Designing a nanobody against a diacetylchitobiose phosphotransferase IIA component

The target is the IIA component of an N,N'-diacetylchitobiose-specific phosphotransferase from the Terrabacteria group. The site is a mostly helical surface where methionines and other nonpolar residues lie among many glutamates.

Target sequence, possibly one domain of the protein: MEENMQEKLEEIAMMIIANSGQARSDAFAALQEAKKGNFEDAEKILKEAEESLQTAHESHRELLKMDASGEVTQVSILLCHAQDHLMGSALALDLIREMIVLYQK

Starting nanobody: QLQLVESGGGLVQAGGSMRLSCAASGSIDKTLMGWHRQAPGKQRELVAAIVGGVTYYDDSVKGRFTISRDNTKNTVYLQMNSLKVEDTAVYYCARRDVERGPFNRYWGQGTQVTVSS

This is the structural model for those sequences.
């Protein structure tokens, strides 16, 4: 089956952006619940954030495989944007996890 | 077994509207759903895609077509307005995710859209 590589790269980028964005949004929602003292709810939402981030990482792993096989010949602005979303969301999740611990003290 | 079932195609006059539906047998959450089309003698091309709140449209359909999803029904829609004769094609629903092995794309059976002048 023929695969349009430009479409595949765009789809990978969309999956990274969307799932990273969902992870970040859920992480901030979890923090808001922790600020209210709703730590059970905060942890549930944080788990949902972690699942979305895992999906984004899996999509990024596919991008890395394509690059290693020579299928990525240039880094587009879209791919840079997607990786920025991933890295920023991962950092946000890590920081928010620590902030929730601080609110539990 | 993942299944994708398209519906809503048919004959329509140029300038008209039509809505396509694609029902998935499993959750579409976190997955990329898309619509592709194949006109006679041409290669299948991506028309629109959606994952979460992120959408994509081919330039030939921007402003005329809208992709949307209902995660509670595991269904994706393509609202097609201001249809042109060149929109005549078989439209395929497609799904892509990473959880079931390689970054695979799964296809429905297709639904015919015919736009008459």
């Amino acid at each position: 089956m023929e695969e349009n590589m430009q479409e595949k790269l765009e789809e990978i980028a969309m999956m990274i952006i969307a799932n990273s964005g969902q992870a970040r949004s859920d992480a901030f929602a979890a923090l808001q619940e922790a600020k209210k003292g709703n730590f059970e709810d905060a942890e549930k939402i944080l788990k949902e954030a972690e699942e979305s981030l895992q999906t984004a990482h899996e999509s990024h792993r596919e991008l890395l495989k394509m690059d290693a096989s020579g299928e990525v010949t240039q880094v587009s602005i879209l791919l840079c944007h997607a990786q920025d979303h991933l890295m920023g969301s991962a950092l946000a999740l890590d920081l928010i996890r620590e902030m929730i611990v601080l609110y539990q003290k | 077994q993942l299944q994708l079932v398209e519906s809503g195609g048919g004959l329509v006059q140029a300038g008209g509207s039509m809505r396509l539906s694609c029902a998935a047998s499993g959750s579409i959450d976190k997955t990329l759903m898309g619509w592709h089309r194949q006109a006679p003698g041409k290669q299948r091309e991506l028309v629109a895609a959606i994952v979460g709140g992120v959408t994509y449209y081919d330039d030939s359909v921007k402003g005329r077509f809208t992709i949307s999803r209902d995660n509670t029904k595991n269904t994706v829609y393509l609202q097609m307005n201001s249809l042109k004769v060149e929109d005549t094609a078989v439209y395929y629903c497609a799904r892509r995710d990473v959880e079931r092995g390689p970054f695979n794309r799964y296809w429905g059976q297709g639904t015919q859209v015919t736009v008459s002048s």

Every structure and effect on binding described here comes from computation, not experiment. Residues are numbered sequentially along each chain, without an antibody scheme. Each round makes its swaps in the current lead, the top-ranked nanobody at that point.

Problem: Could you say whether Leu32Trp in CDR1 is a favourable change for binding?

Solution: No, it is predicted to be strongly unfavourable. Leu32 rests against the target's Glu11, Met14 and Met15, whereas the variant cannot be placed reliably on the target. The indole ring may be too large for this spot.

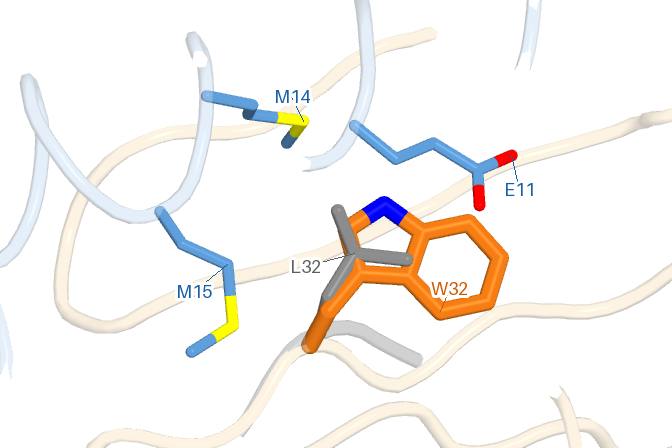
Leu32Trp beside target Glu11, Met14 and Met15, with the old side chain gray, the new one orange and target residues blue. Here and below, any dashes link polar atoms that lie close in one sampled model; the text goes by what most predictions agree on, which may be fewer bonds.

Problem: Could Lys30Arg in CDR1 give the binder a tighter hold?

Solution: Yes, a tighter hold is predicted. Lysine makes a backbone hydrogen bond with target Asn19 and lies against Glu51, Ser52 and Thr55. Arginine keeps these contacts, adding salt bridges to target Glu48 and Glu51 and hydrogen bonds to Ser52 and the Glu48 backbone. Its broad guanidinium group probably helps by engaging several partners at once. This variant becomes the current lead.

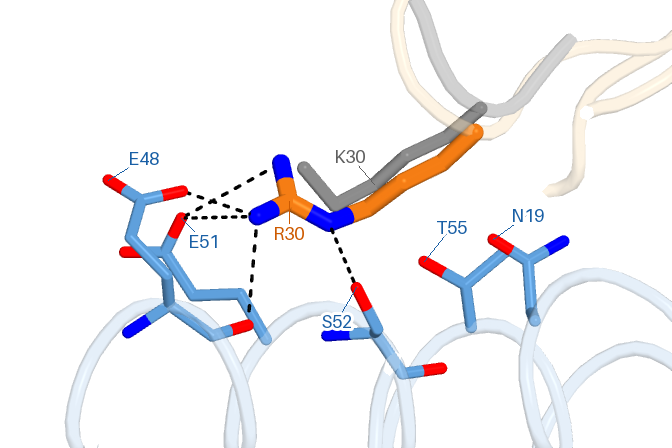
Lys30Arg with target Asn19, Glu48, Glu51, Ser52 and Thr55.

Problem: What does Val51Tyr in CDR2 do to complex formation?

Solution: Complex formation is predicted to be disfavoured, so valine stays. Tyrosine keeps valine's contacts with target Met15 and Ala18, but leaves Met14 and hydrogen-bonds to Asn19. Although framework contacts appear elsewhere, the binder's Arg30 loses its links to target Asn19 and the Glu48 backbone, suggesting that the ring disturbs that network.

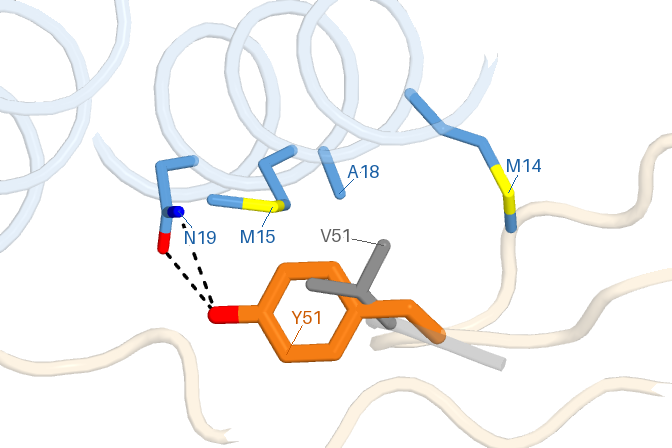
Val51Tyr with target Met14, Met15, Ala18 and Asn19.

Problem: How would you describe the impact of Thr31Ser in CDR1 on binding?

Solution: Negative, most likely, according to the prediction. Both side chains only graze target Met15, so the contacts do not explain the decline. Threonine stays.

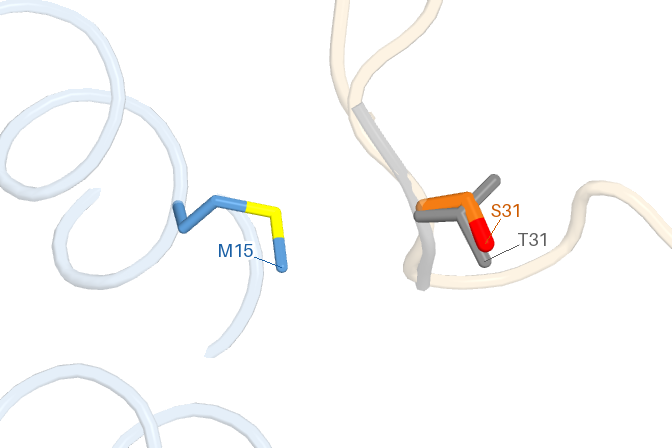
Thr31Ser beside target Met15.

Problem: Is Arg30Lys in CDR1 together with Phe103Leu in CDR3 a gain, a loss or neutral for binding?

Solution: Neutral, as modelled, and the current lead stands. Lysine gives up arginine's extra bonds. Leucine retains phenylalanine's contacts with target Lys8 and Ile12 but loses Met15 and Glu62, while the binder's Arg96 now meets that methionine. Since lysine alone ranks below arginine, leucine may compensate, though the contacts do not clearly show how.

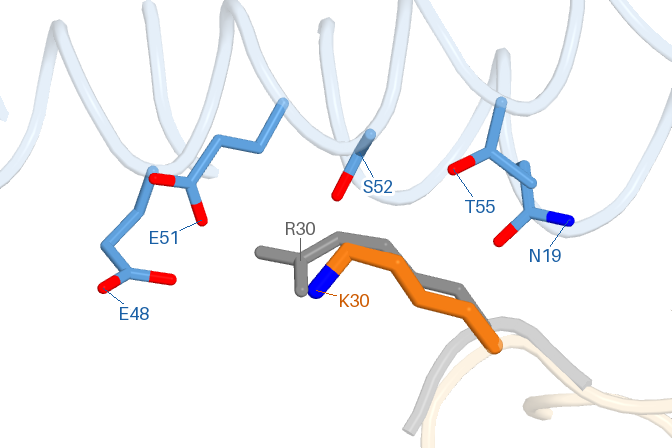
Arg30Lys with target Asn19, Glu48, Glu51, Ser52 and Thr55.

Problem: Is Arg96Leu in CDR3 a favourable change for binding?

Solution: No, it is predicted to be unfavourable. Arginine forms salt bridges with target Glu3 and Glu11, despite the target's positive Lys8 nearby. Leucine still touches Glu11 but cannot pair with either charge, and the binder's Phe103 and Arg105 also lose contacts. The positive charge appears useful here, and it stays.

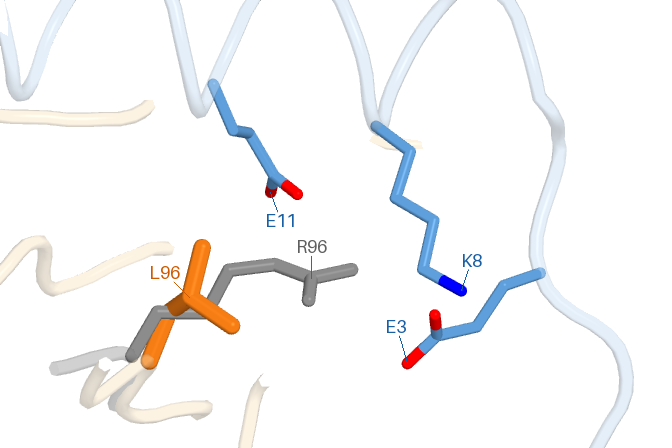
Arg96Leu with target Glu3, Lys8 and Glu11.

Problem: Could Arg105His in CDR3 tighten the hold on the target?

Solution: No, the predicted hold stays similar. Salt bridges to target Glu3, Glu7 and Glu11 give way to a hydrogen bond with Glu11. These bridges may contribute little overall, as can happen when water competes for charged groups. The current lead keeps arginine.

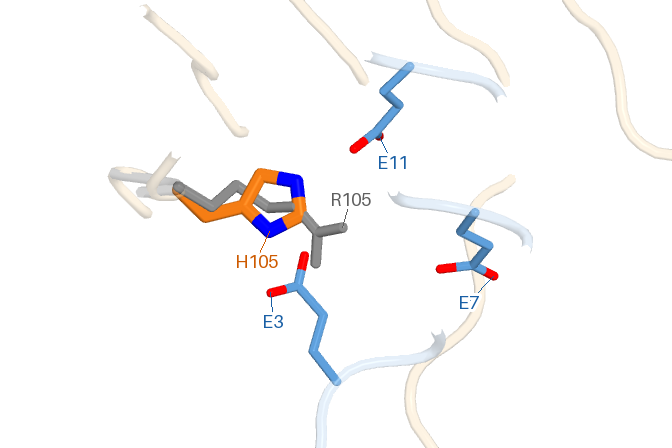
Arg105His with target Glu3, Glu7 and Glu11.

Problem: What outcome would you predict for Val51Ala in CDR2?

Solution: Complex formation is predicted to be favoured. Valine touches target Met14, Met15 and Ala18, while alanine reaches only Met14. Given the tyrosine result, a plausible inference is that less bulk lets the surrounding interface settle more comfortably. Ala51 joins Arg30 in the current lead.

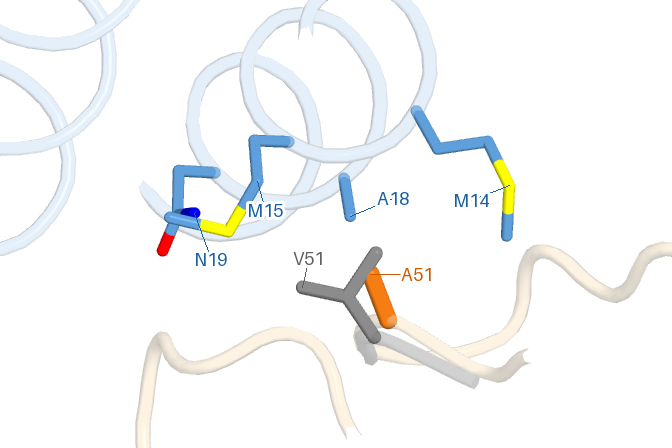
Val51Ala with target Met14, Met15, Ala18 and Asn19.

Problem: What impact does Arg30Asn in CDR1 have on binding?

Solution: A strongly negative one is expected. Asparagine still touches target Asn19 and Thr55 and hydrogen-bonds to Ser52, but the backbone hydrogen bonds and the salt bridges to Glu48 and Glu51 vanish. It probably lacks the reach and charge for this acidic patch, and arginine stays.

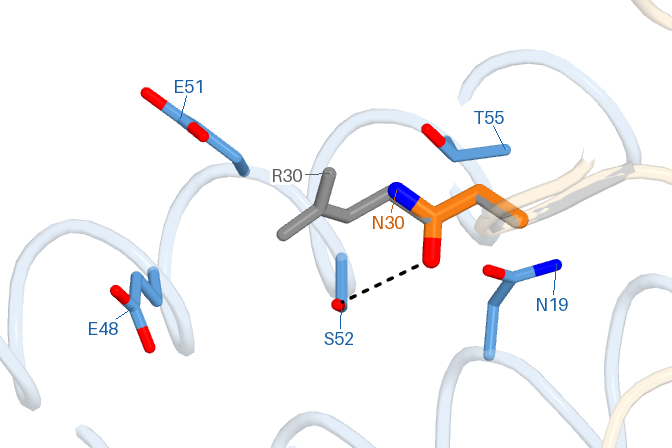
Arg30Asn with target Asn19, Glu48, Glu51, Ser52 and Thr55.

Problem: Would you label Arg96Glu with Phe103Trp, both in CDR3, a gain, a loss or neutral?

Solution: A large predicted loss, and neither swap is kept. In the current lead, Arg96 pairs with target Glu3 and Glu11, and Phe103 nestles among target Lys8, Glu11, Ile12, Met15 and Glu62. The variant yields no trustworthy bound arrangement. Charge repulsion or added bulk could be responsible, but this round cannot separate them.

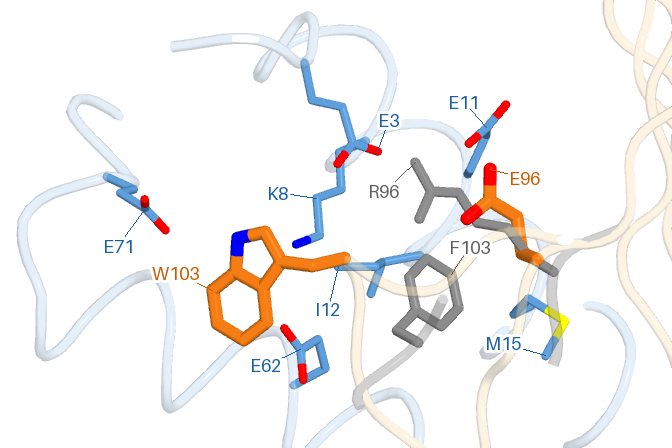
Arg96Glu and Phe103Trp laid onto the earlier design's pose, with target Glu3, Lys8, Glu11, Ile12, Met15 and Glu62.

Problem: Could you say whether Tyr56Met in CDR2 with Pro102Lys in CDR3 is favourable for binding?

Solution: Yes, the pair is predicted to be strongly favourable. Flexible methionine keeps tyrosine's contact with target Met14 and also reaches Glu10. Proline only brushes target Glu62, and lysine finds no lasting partner. Next door, the binder's Phe103 trades target Glu11 for Ser59, so removing the rigid proline may let the loop adjust. Neither swap can be credited alone, and both enter the current lead.

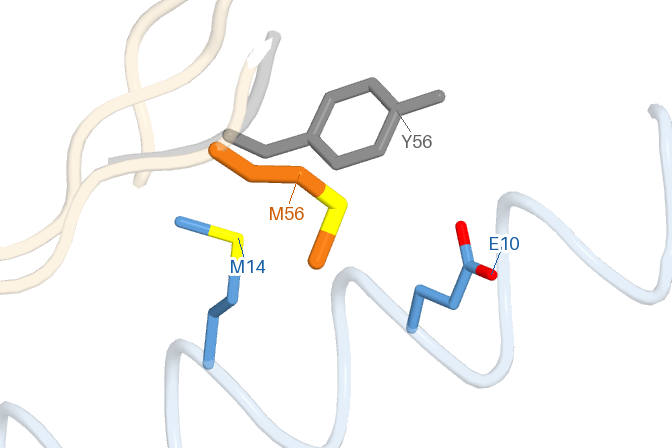
Tyr56Met with target Glu10 and Met14.

Problem: Could Leu32Lys in CDR1 give a tighter hold?

Solution: No, the modelled hold is much looser. Lysine keeps leucine's contacts with target Glu11, Met14 and Met15 and even adds a salt bridge to Glu11, while the binder's Met56 loses target Glu10. Placing a charge against the methionines probably costs more than the bridge returns. Leucine stays.

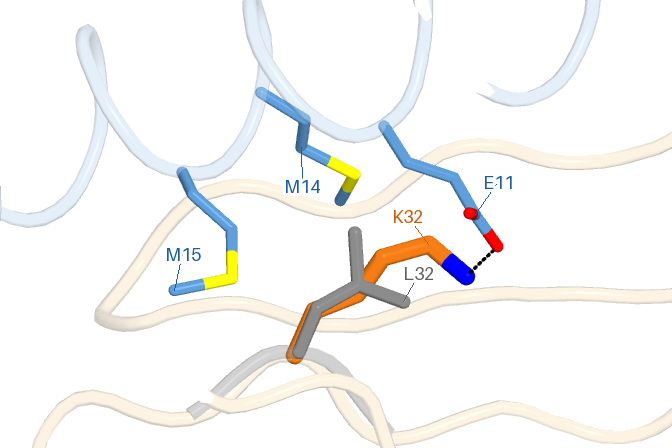
Leu32Lys with target Glu11, Met14 and Met15.

Problem: How do Arg30Lys in CDR1 and Ala51Trp in CDR2 together affect complex formation?

Solution: It is predicted to be strongly disfavoured, and both swaps are dropped. No dependable structure emerges to show what becomes of Arg30's polar network or Ala51's contact with target Met14. Crowding by tryptophan would fit the earlier size trend, but losing arginine may contribute too.

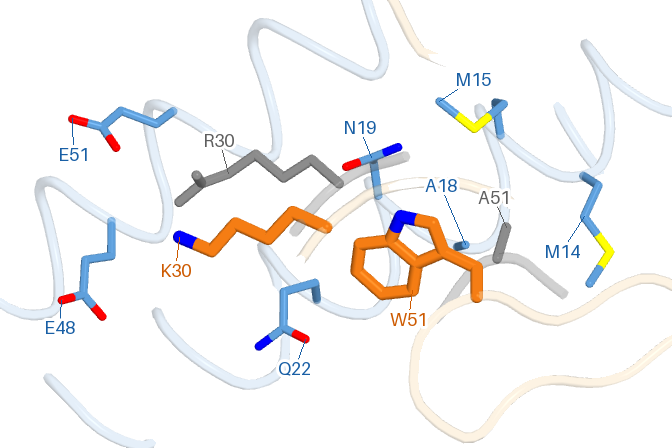
Arg30Lys and Ala51Trp with target Met14, Met15, Ala18, Asn19, Gln22, Glu48 and Glu51.

Problem: How would you describe the impact of Met56Trp in CDR2?

Solution: The computed effect on binding is negligible. Tryptophan still meets target Met14 but not Glu10, and the binder's Arg44 parts from target Met1. Neither lost contact therefore looks essential. The current lead keeps methionine.

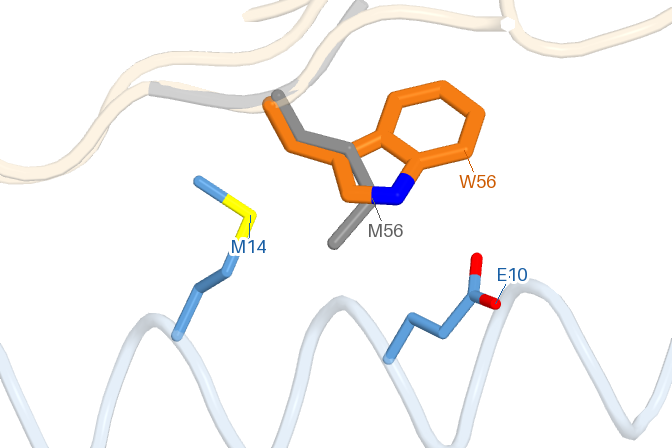
Met56Trp with target Glu10 and Met14.

Problem: Is Arg96Glu in CDR3, on its own, a gain, a loss or neutral?

Solution: A large loss in predicted binding. The salt bridges to target Glu3 and Glu11 disappear, and the new carboxylate sits near Glu11, where repulsion is likely. The binder's Phe103 also loses target Lys8, and a new backbone hydrogen bond between binder Arg100 and target Glu58 apparently cannot compensate. Arginine stays.

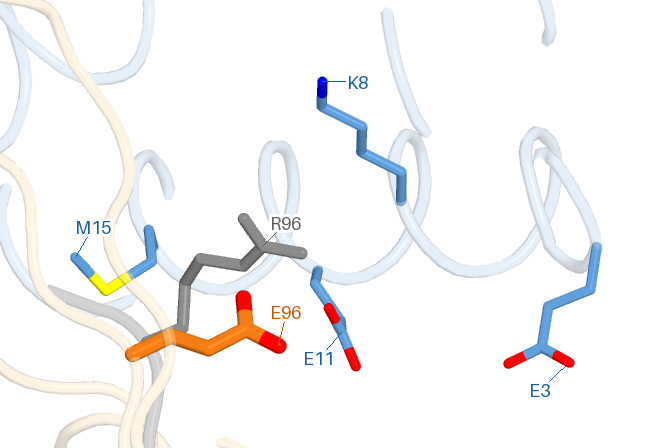
Arg96Glu with target Glu3, Lys8, Glu11 and Met15.

Problem: Is Leu32Ile in CDR1 a favourable change for binding?

Solution: No, it is predicted to be unfavourable, so leucine stays. Both isomers touch target Glu11, Met14 and Met15, though the binder's Met56 loses target Glu10. These contacts explain little, but isoleucine's branch near the backbone may fit less well.

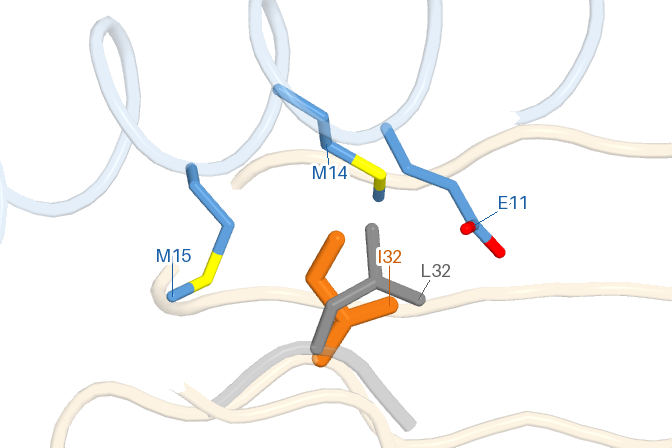
Leu32Ile with target Glu11, Met14 and Met15.

The best design overall carries Lys30Arg, Val51Ala, Tyr56Met and Pro102Lys. Its predicted binding is far better than the starting nanobody's, and its interface is modelled with confidence.

Final sequence: QLQLVESGGGLVQAGGSMRLSCAASGSIDRTLMGWHRQAPGKQRELVAAIAGGVTMYDDSVKGRFTISRDNTKNTVYLQMNSLKVEDTAVYYCARRDVERGKFNRYWGQGTQVTVSS

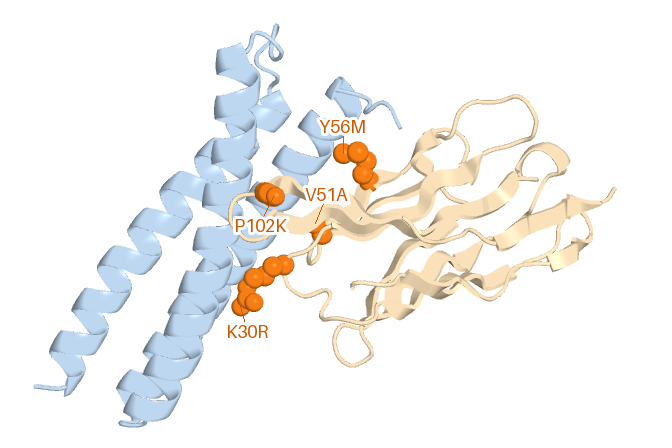
The final complex, with the target pale blue, the binder pale orange and side chains that differ from the start as orange spheres.

What does this target want from a binder? The predictions favour a nonpolar centre flanked by positive charge. Binder position 30 does best with arginine reaching target Glu48 and Glu51, and position 96 with arginine facing target Glu3 and Glu11. Around target Met14 and Met15, they favour leucine at binder position 32 and a small alanine at 51.

The binder's Met56 and Lys102 are favoured as a pair, with tryptophan also tolerated at 56. Its position 105 accepts histidine, and Phe103 makes broad contacts, though it is never tested alone. The predictions argue against bulky rings at 32 or 51, lysine or isoleucine at 32, serine at 31, a short neutral residue at 30, and removing or especially reversing the charge at 96.